Reading side-chain swaps in a minibinder for DFR27_1270

The target, UPF0102 protein DFR27_1270 from Umboniibacter, or possibly one domain of it: MAKNSVALGAAYEALVVRYLIANGLAIIATNYRCRFGEIDIIASSPDSLIFIEVKYRTANTFGLPEDYLTAAKQRKLIKAAHHFLCENREYQNQPLRFDVIANKNSEIIWIKNAIDCESSWI

The starting design, an 82-residue minibinder: MSIAEKIIEELKNISDEEAKEIMKSLKKIYKKAEKIIKKSKNQKIKNIAYQIDGIIFYVMKFLLKKLGIELTIEEIIEYLLE

The site centres on a target helix running from Ala7 to Ile21, where small alanines sit among larger hydrophobic side chains. It also takes in a target strand from Ile27 to Thr30 and a loop around target Ser106. Binder helix 3 meets the helix and that strand, binder helix 4 covers the start of the helix and the loop, and binder helix 2 approaches target Ala11.

All structures and outcomes here are computed rather than measured, so they may be mistaken. Each variant is made by swapping binder residues in the running best, which at first is the starting design.

1. Problem: Consider tyrosine 50 to serine, in helix 3. Does it raise, lower, or preserve predicted binding? Solution: It lowers it sharply. Tyr50 lies against target Ala14, Val17 and Thr30 and hydrogen-bonds to Thr30, bridging helix and strand. Serine keeps a hydroxyl but is probably too short to span that gap. The variant has no reliable placement on the target, and Tyr50 stays.

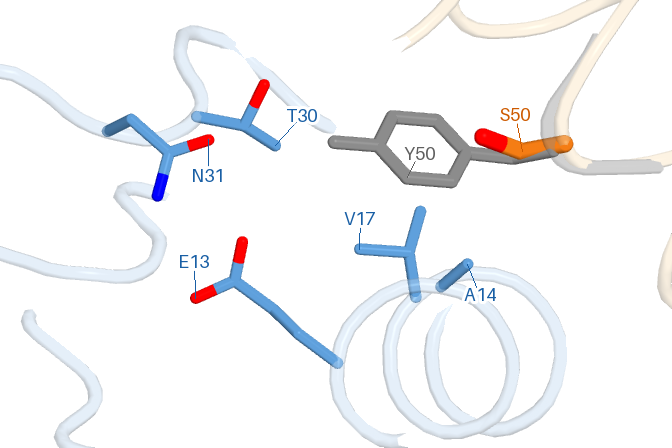
Tyrosine 50 to serine, laid onto the earlier pose, with the old side chain gray, the new one orange and target residues, including Ala14, Val17 and Thr30, blue. Throughout, dashed lines are the polar contacts of just the one model drawn; only those that persist from model to model count as bonds in the text.

2. Problem: True or false: phenylalanine 57 to tyrosine, in helix 3, would cost the binder some binding? Solution: False; predicted binding is about the same. Either ring rests on target Leu15, and the added hydroxyl finds no new partner on the target. The running best keeps Phe57.

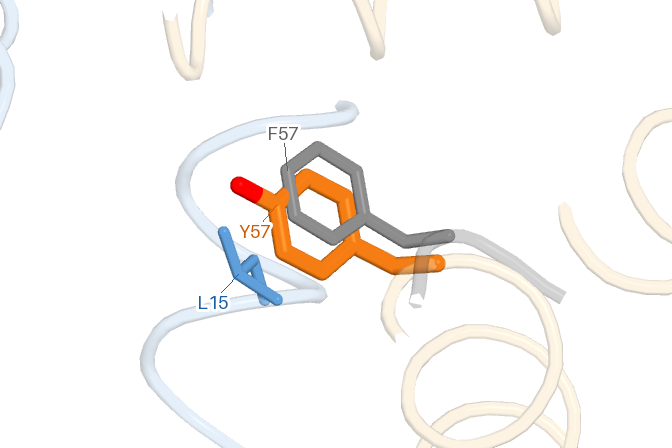
Phenylalanine 57 to tyrosine beside target Leu15.

3. Problem: How would you summarise the binding consequence of tyrosine 50 to leucine? Solution: Greatly reduced binding is predicted. The binder no longer settles convincingly on the site, and the swap is dropped. Since neither a small hydroxyl side chain nor a hydrophobic one replaces tyrosine, the position may need both the ring's broad surface and its reach to target Thr30.

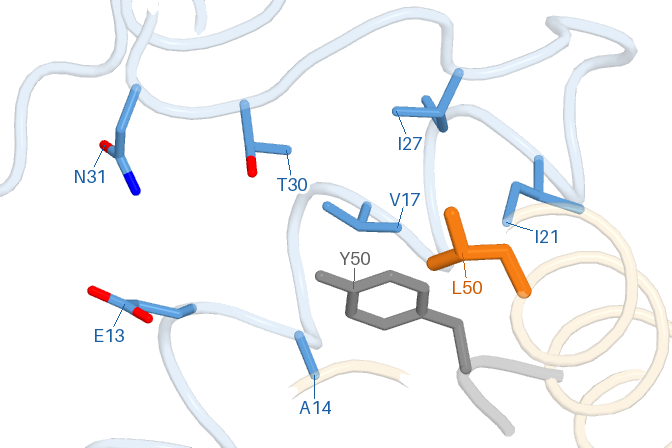
Tyrosine 50 to leucine among target Ala14, Val17, Ile27 and Thr30.

4. Problem: Is glutamine 43 to asparagine, with glycine 54 to aspartate, predicted to strengthen or weaken binding? Solution: To weaken it greatly. Both positions lie in helix 3. Gln43 touches target Ile28 and Ala29 and hydrogen-bonds to Thr30, while Gly54 only grazes target Arg18. Asparagine may fall short of the strand, or aspartate may crowd the interface, but the pose is uncertain and the swaps cannot be judged separately. Neither is kept.

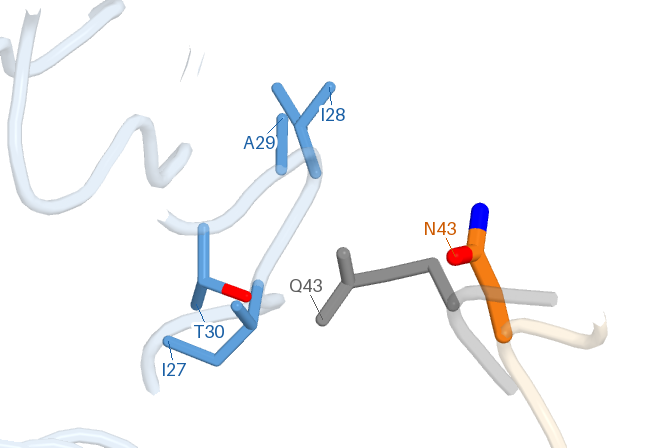
Glutamine 43 to asparagine, laid onto the earlier pose, near target Ile27 through Thr30.

5. Problem: Does tyrosine 30 to histidine, in binder helix 2, reduce binding? Solution: Yes, predicted binding falls steeply. Tyr30 only brushes target Ala11, so its contacts do not explain why the variant lacks a dependable pose. The larger ring may support the binder's own fold, and it stays.

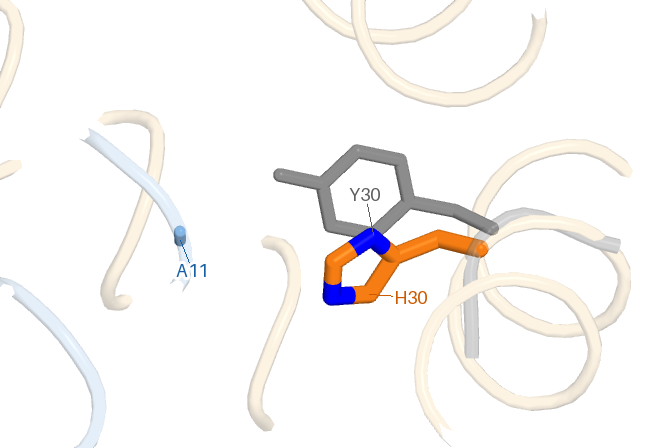
Binder tyrosine 30 to histidine near target Ala11.

6. Problem: Consider asparagine 47 to leucine, in helix 3. Does it raise, lower, or preserve predicted binding? Solution: It lowers it by a wide margin. Asn47 sits against target Ile27 and hydrogen-bonds to its backbone. Leucine is of similar size, but its side chain cannot make that bond, which may be why no clear pose emerges. Asn47 remains.

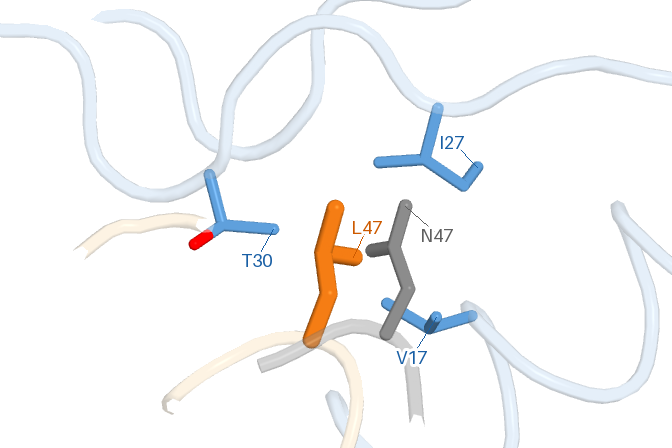
Asparagine 47 to leucine near target Val17, Ile27 and Thr30.

7. Problem: True or false: isoleucine 37 to tyrosine, in helix 2, would cost some binding? Solution: True, much of the predicted binding is lost. Ile37 makes only glancing contact with target Ala14, but light contact need not mean spare room. A bulky ring may push the proteins apart or disturb the binder's helices. The variant cannot be placed reliably and is discarded.

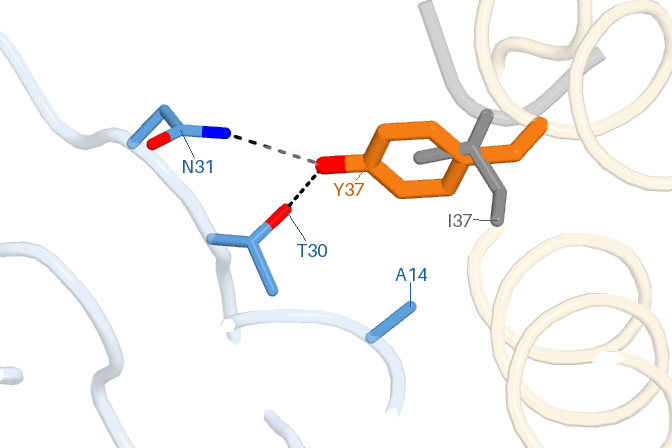
Isoleucine 37 to tyrosine near target Ala14, Thr30 and Asn31.

8. Problem: What is the binding consequence of isoleucine 55 to threonine, in helix 3, together with isoleucine 77 to leucine, in helix 4? Solution: Enhanced binding is predicted. Position 55 skims target Arg18 before and after. Leu77 keeps hydrophobic contact with target Ala11 and Tyr12 but gives up Leu8. Binder Glu34 also loosens from target Ala11, and binder Glu74 loses its hydrogen bond to target Asn103. These contacts do not explain the gain, and neither swap can take sole credit. Both enter the running best.

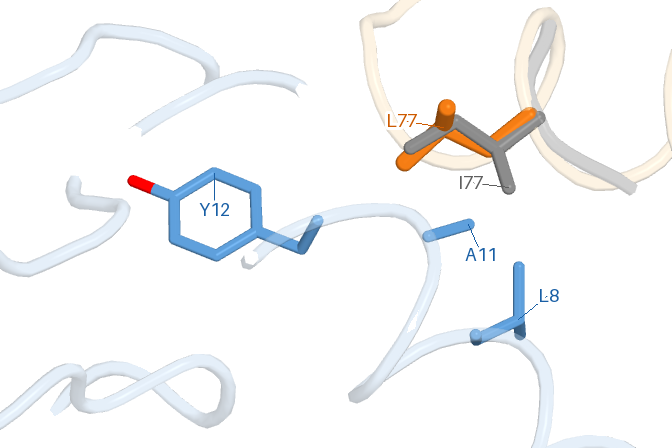
Isoleucine 77 to leucine beside target Leu8, Ala11 and Tyr12.

9. Problem: Is leucine 77 to valine predicted to strengthen or weaken binding? Solution: To weaken it severely. Leucine reaches target Ala11 and Tyr12, as isoleucine does, whereas the valine variant has no trustworthy pose. All three are hydrophobic, so valine's shorter reach is a likely cause. Leu77 stays.

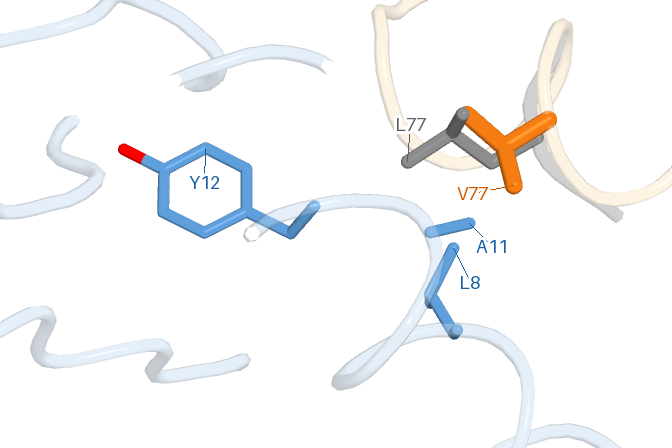
Leucine 77 to valine beside target Leu8, Ala11 and Tyr12.

10. Problem: Does asparagine 47 to serine reduce binding? Solution: Yes, the predicted loss is large. Unlike leucine, serine can hydrogen-bond, but it may be too short to meet the backbone of target Ile27. The binder's placement again becomes uncertain, suggesting that both polarity and length matter. Asn47 is retained.

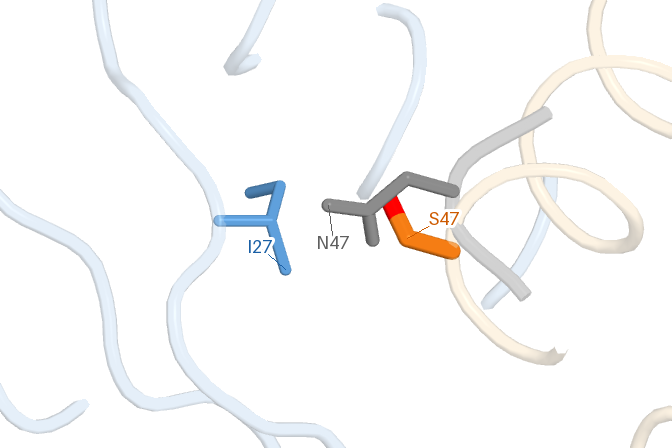
Asparagine 47 to serine next to target Ile27.

11. Problem: Consider phenylalanine 57 to tyrosine again, now alongside Thr55 and Leu77. Does it raise, lower, or preserve predicted binding? Solution: It raises it. The ring still lies on target Leu15, so the contacts offer no explanation. The same swap is neutral in variant 2, which suggests that its value depends on the surrounding sequence. Tyr57 joins the running best.

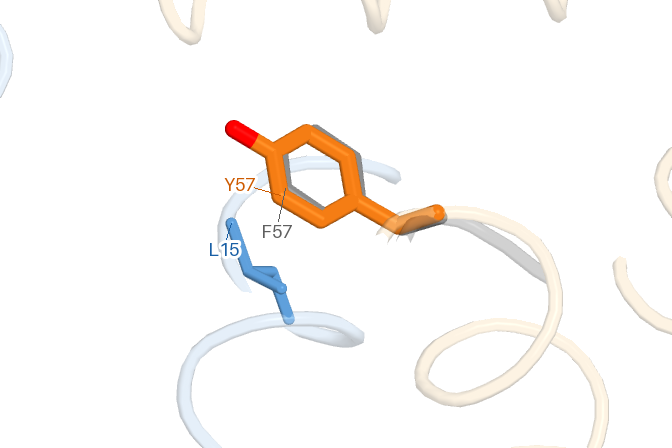
Phenylalanine 57 to tyrosine with target Leu15.

12. Problem: True or false: glutamate 34 to proline, in helix 2, with glutamine 43 to methionine would cost some binding? Solution: True, a great deal is lost in the prediction. Glu34 lightly touches the target helix, while Pro34 has no steady contact and may distort its own helix. Met43 shifts to target Ile27, giving up glutamine's hydrogen bonds to target Thr30. Binder Asn47 leaves target Ile27 for Ile21, which binder Gln51 no longer covers. Either swap could be responsible, and both are dropped.

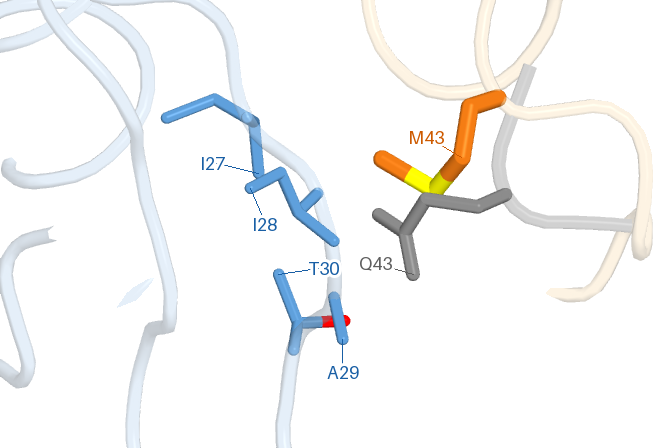
Glutamine 43 to methionine along target Ile27 through Thr30.

13. Problem: How would you sum up the effect of glutamine 43 to serine on binding? Solution: Much weaker binding is predicted. Ser43 has no stable hold on the target, and its neighbours let go too: binder Lys46 loses its hydrogen bond to target Thr30, and binder Asn47 parts from target Ile27. This single swap suggests that glutamine's long amide side chain anchors the whole polar cluster. Gln43 stays.

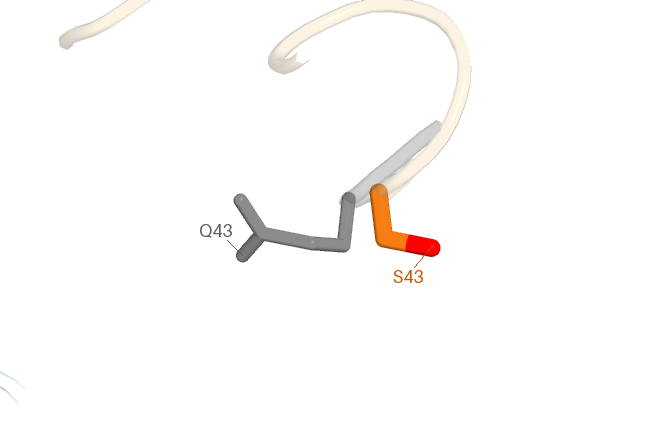
Glutamine 43 to serine, with the old binder laid onto the new pose and no target residue close enough to draw.

14. Problem: Is tyrosine 57 to alanine, with isoleucine 73 to phenylalanine in helix 4, predicted to strengthen or weaken binding? Solution: To weaken it greatly. Alanine removes the ring covering target Leu15, while phenylalanine may be too bulky where Ile73 fits against target Tyr12, Ser106 and Glu107. The pose is unreliable and the cause could be either swap, so the running best is unchanged.

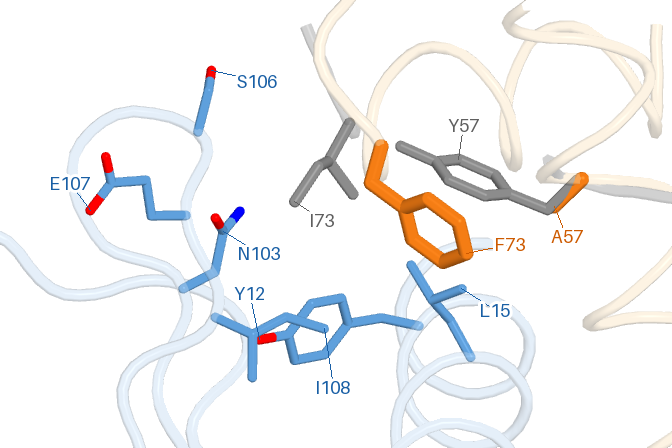
Isoleucine 73 to phenylalanine and tyrosine 57 to alanine, laid onto the earlier pose, near target Tyr12, Leu15, Ser106 and Glu107.

15. Problem: Does glutamine 43 to isoleucine, with asparagine 47 to leucine, reduce binding? Solution: Yes, it reduces predicted binding. Ile43 touches target Ala29 and Leu47 touches target Ile27, but neither hydrogen-bonds to the strand. Binder Gln51 loses target Ile21, while binder Glu34 regains target Ala11. Hydrophobic contact seems an incomplete substitute for the amides, though it is unclear why the loss is milder than with Leu47 alone in variant 6. Neither swap is kept.

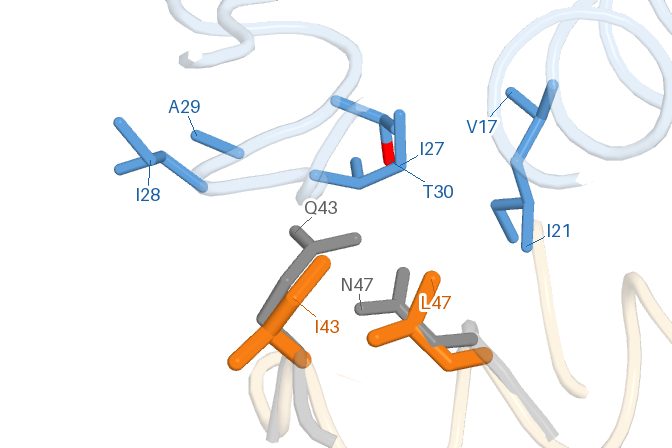
Glutamine 43 to isoleucine and asparagine 47 to leucine near target Ile21 and Ile27 through Thr30.

16. Problem: Consider glutamate 78 to valine, in helix 4. Does it raise, lower, or preserve predicted binding? Solution: It roughly preserves it. Both side chains lean on target Leu8, suggesting that this contact relies on their carbon atoms and has little need of a charge. The running best keeps Glu78.

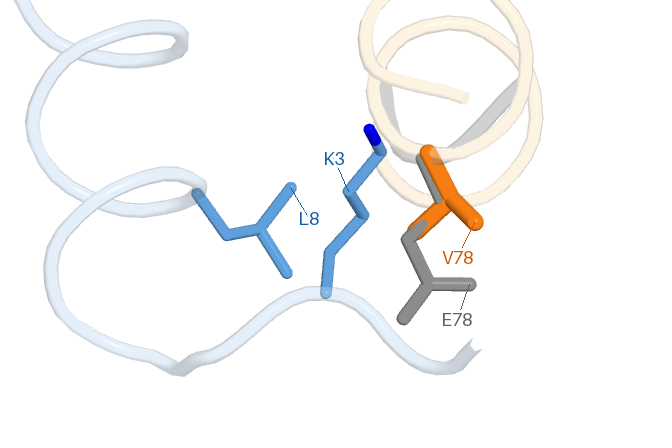
Glutamate 78 to valine near target Lys3 and Leu8.

17. Problem: True or false: leucine 81 to glutamine, in helix 4, would cost some binding? Solution: True, the predicted cost is heavy. Leu81 covers target Ala7 and Leu8, whose nonpolar side chains offer an amide no hydrogen-bond partner. That mismatch may be why the variant finds no convincing pose. Leu81 stays.

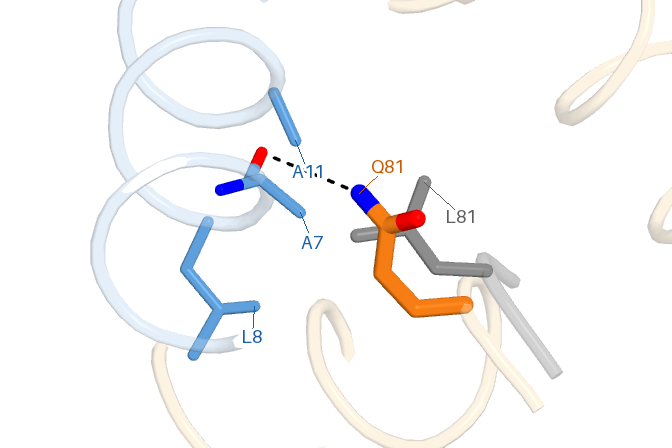
Leucine 81 to glutamine near target Ala7, Leu8 and Ala11.

18. Problem: What is the binding consequence of glutamate 34 to methionine? Solution: Enhanced binding is predicted. Glu34 only grazes target Ala10, Ala11 and Ala14, whereas Met34 settles onto Ala10 and Ala11. A flexible, uncharged side chain can probably cover these methyl groups without the cost of taking a carboxylate out of water. Met34 enters the running best.

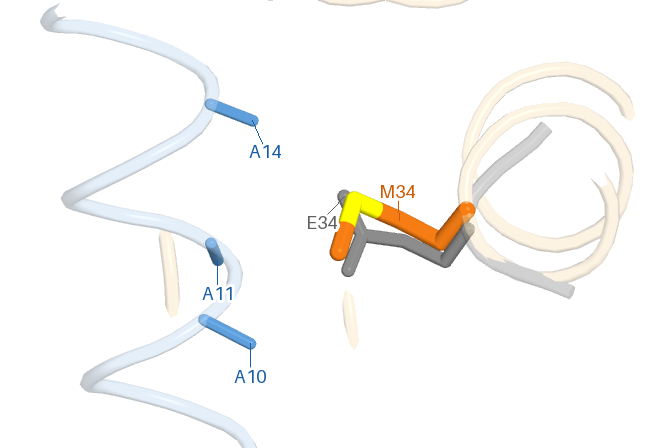
Glutamate 34 to methionine beside target Ala10, Ala11 and Ala14.

The overall best design carries Met34, Thr55, Tyr57 and Leu77. It is predicted to bind far better than the starting design, and its interface is modelled with confidence.

Its sequence: MSIAEKIIEELKNISDEEAKEIMKSLKKIYKKAMKIIKKSKNQKIKNIAYQIDGTIYYVMKFLLKKLGIELTIEEILEYLLE

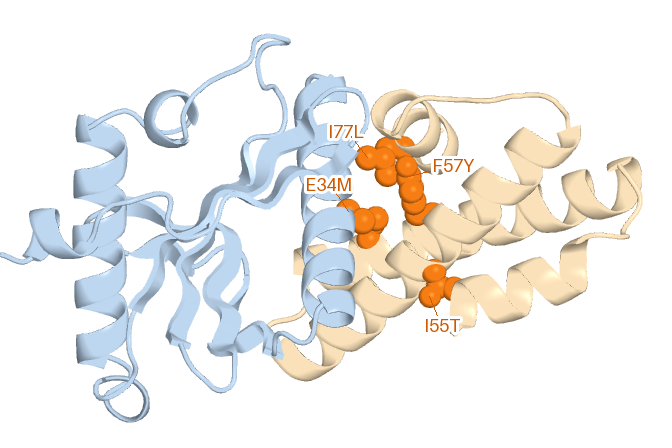
The whole final complex, with the target pale blue, the binder pale orange and the side chains that differ from the start as orange spheres.

Along the target strand, the predictions favor polar side chains with enough reach: binder Gln43 and Asn47 bond to the backbone of target Thr30 and Ile27, with binder Lys46 also bonding to Thr30. Between strand and helix, they favor tyrosine at binder position 50, supplying both a ring and a hydrogen bond.

Over the target helix, they favor well-fitted hydrophobic surfaces: binder Met34 on the alanines, a ring at 57 on target Leu15, and leucines at 77 and 81. Binder Ile73 links this patch to the loop at target Ser106, while binder position 78 accepts glutamate or valine. Thr55 and Leu77 improve on the original isoleucines as a pair, so their separate contributions are unknown.

The predictions argue against shortening the binder's strand-facing amides or making them hydrophobic, shrinking positions 50 or 77, and making 81 polar. They also disfavor histidine at binder position 30 and tyrosine at 37, even though the original residues there have little contact with the target.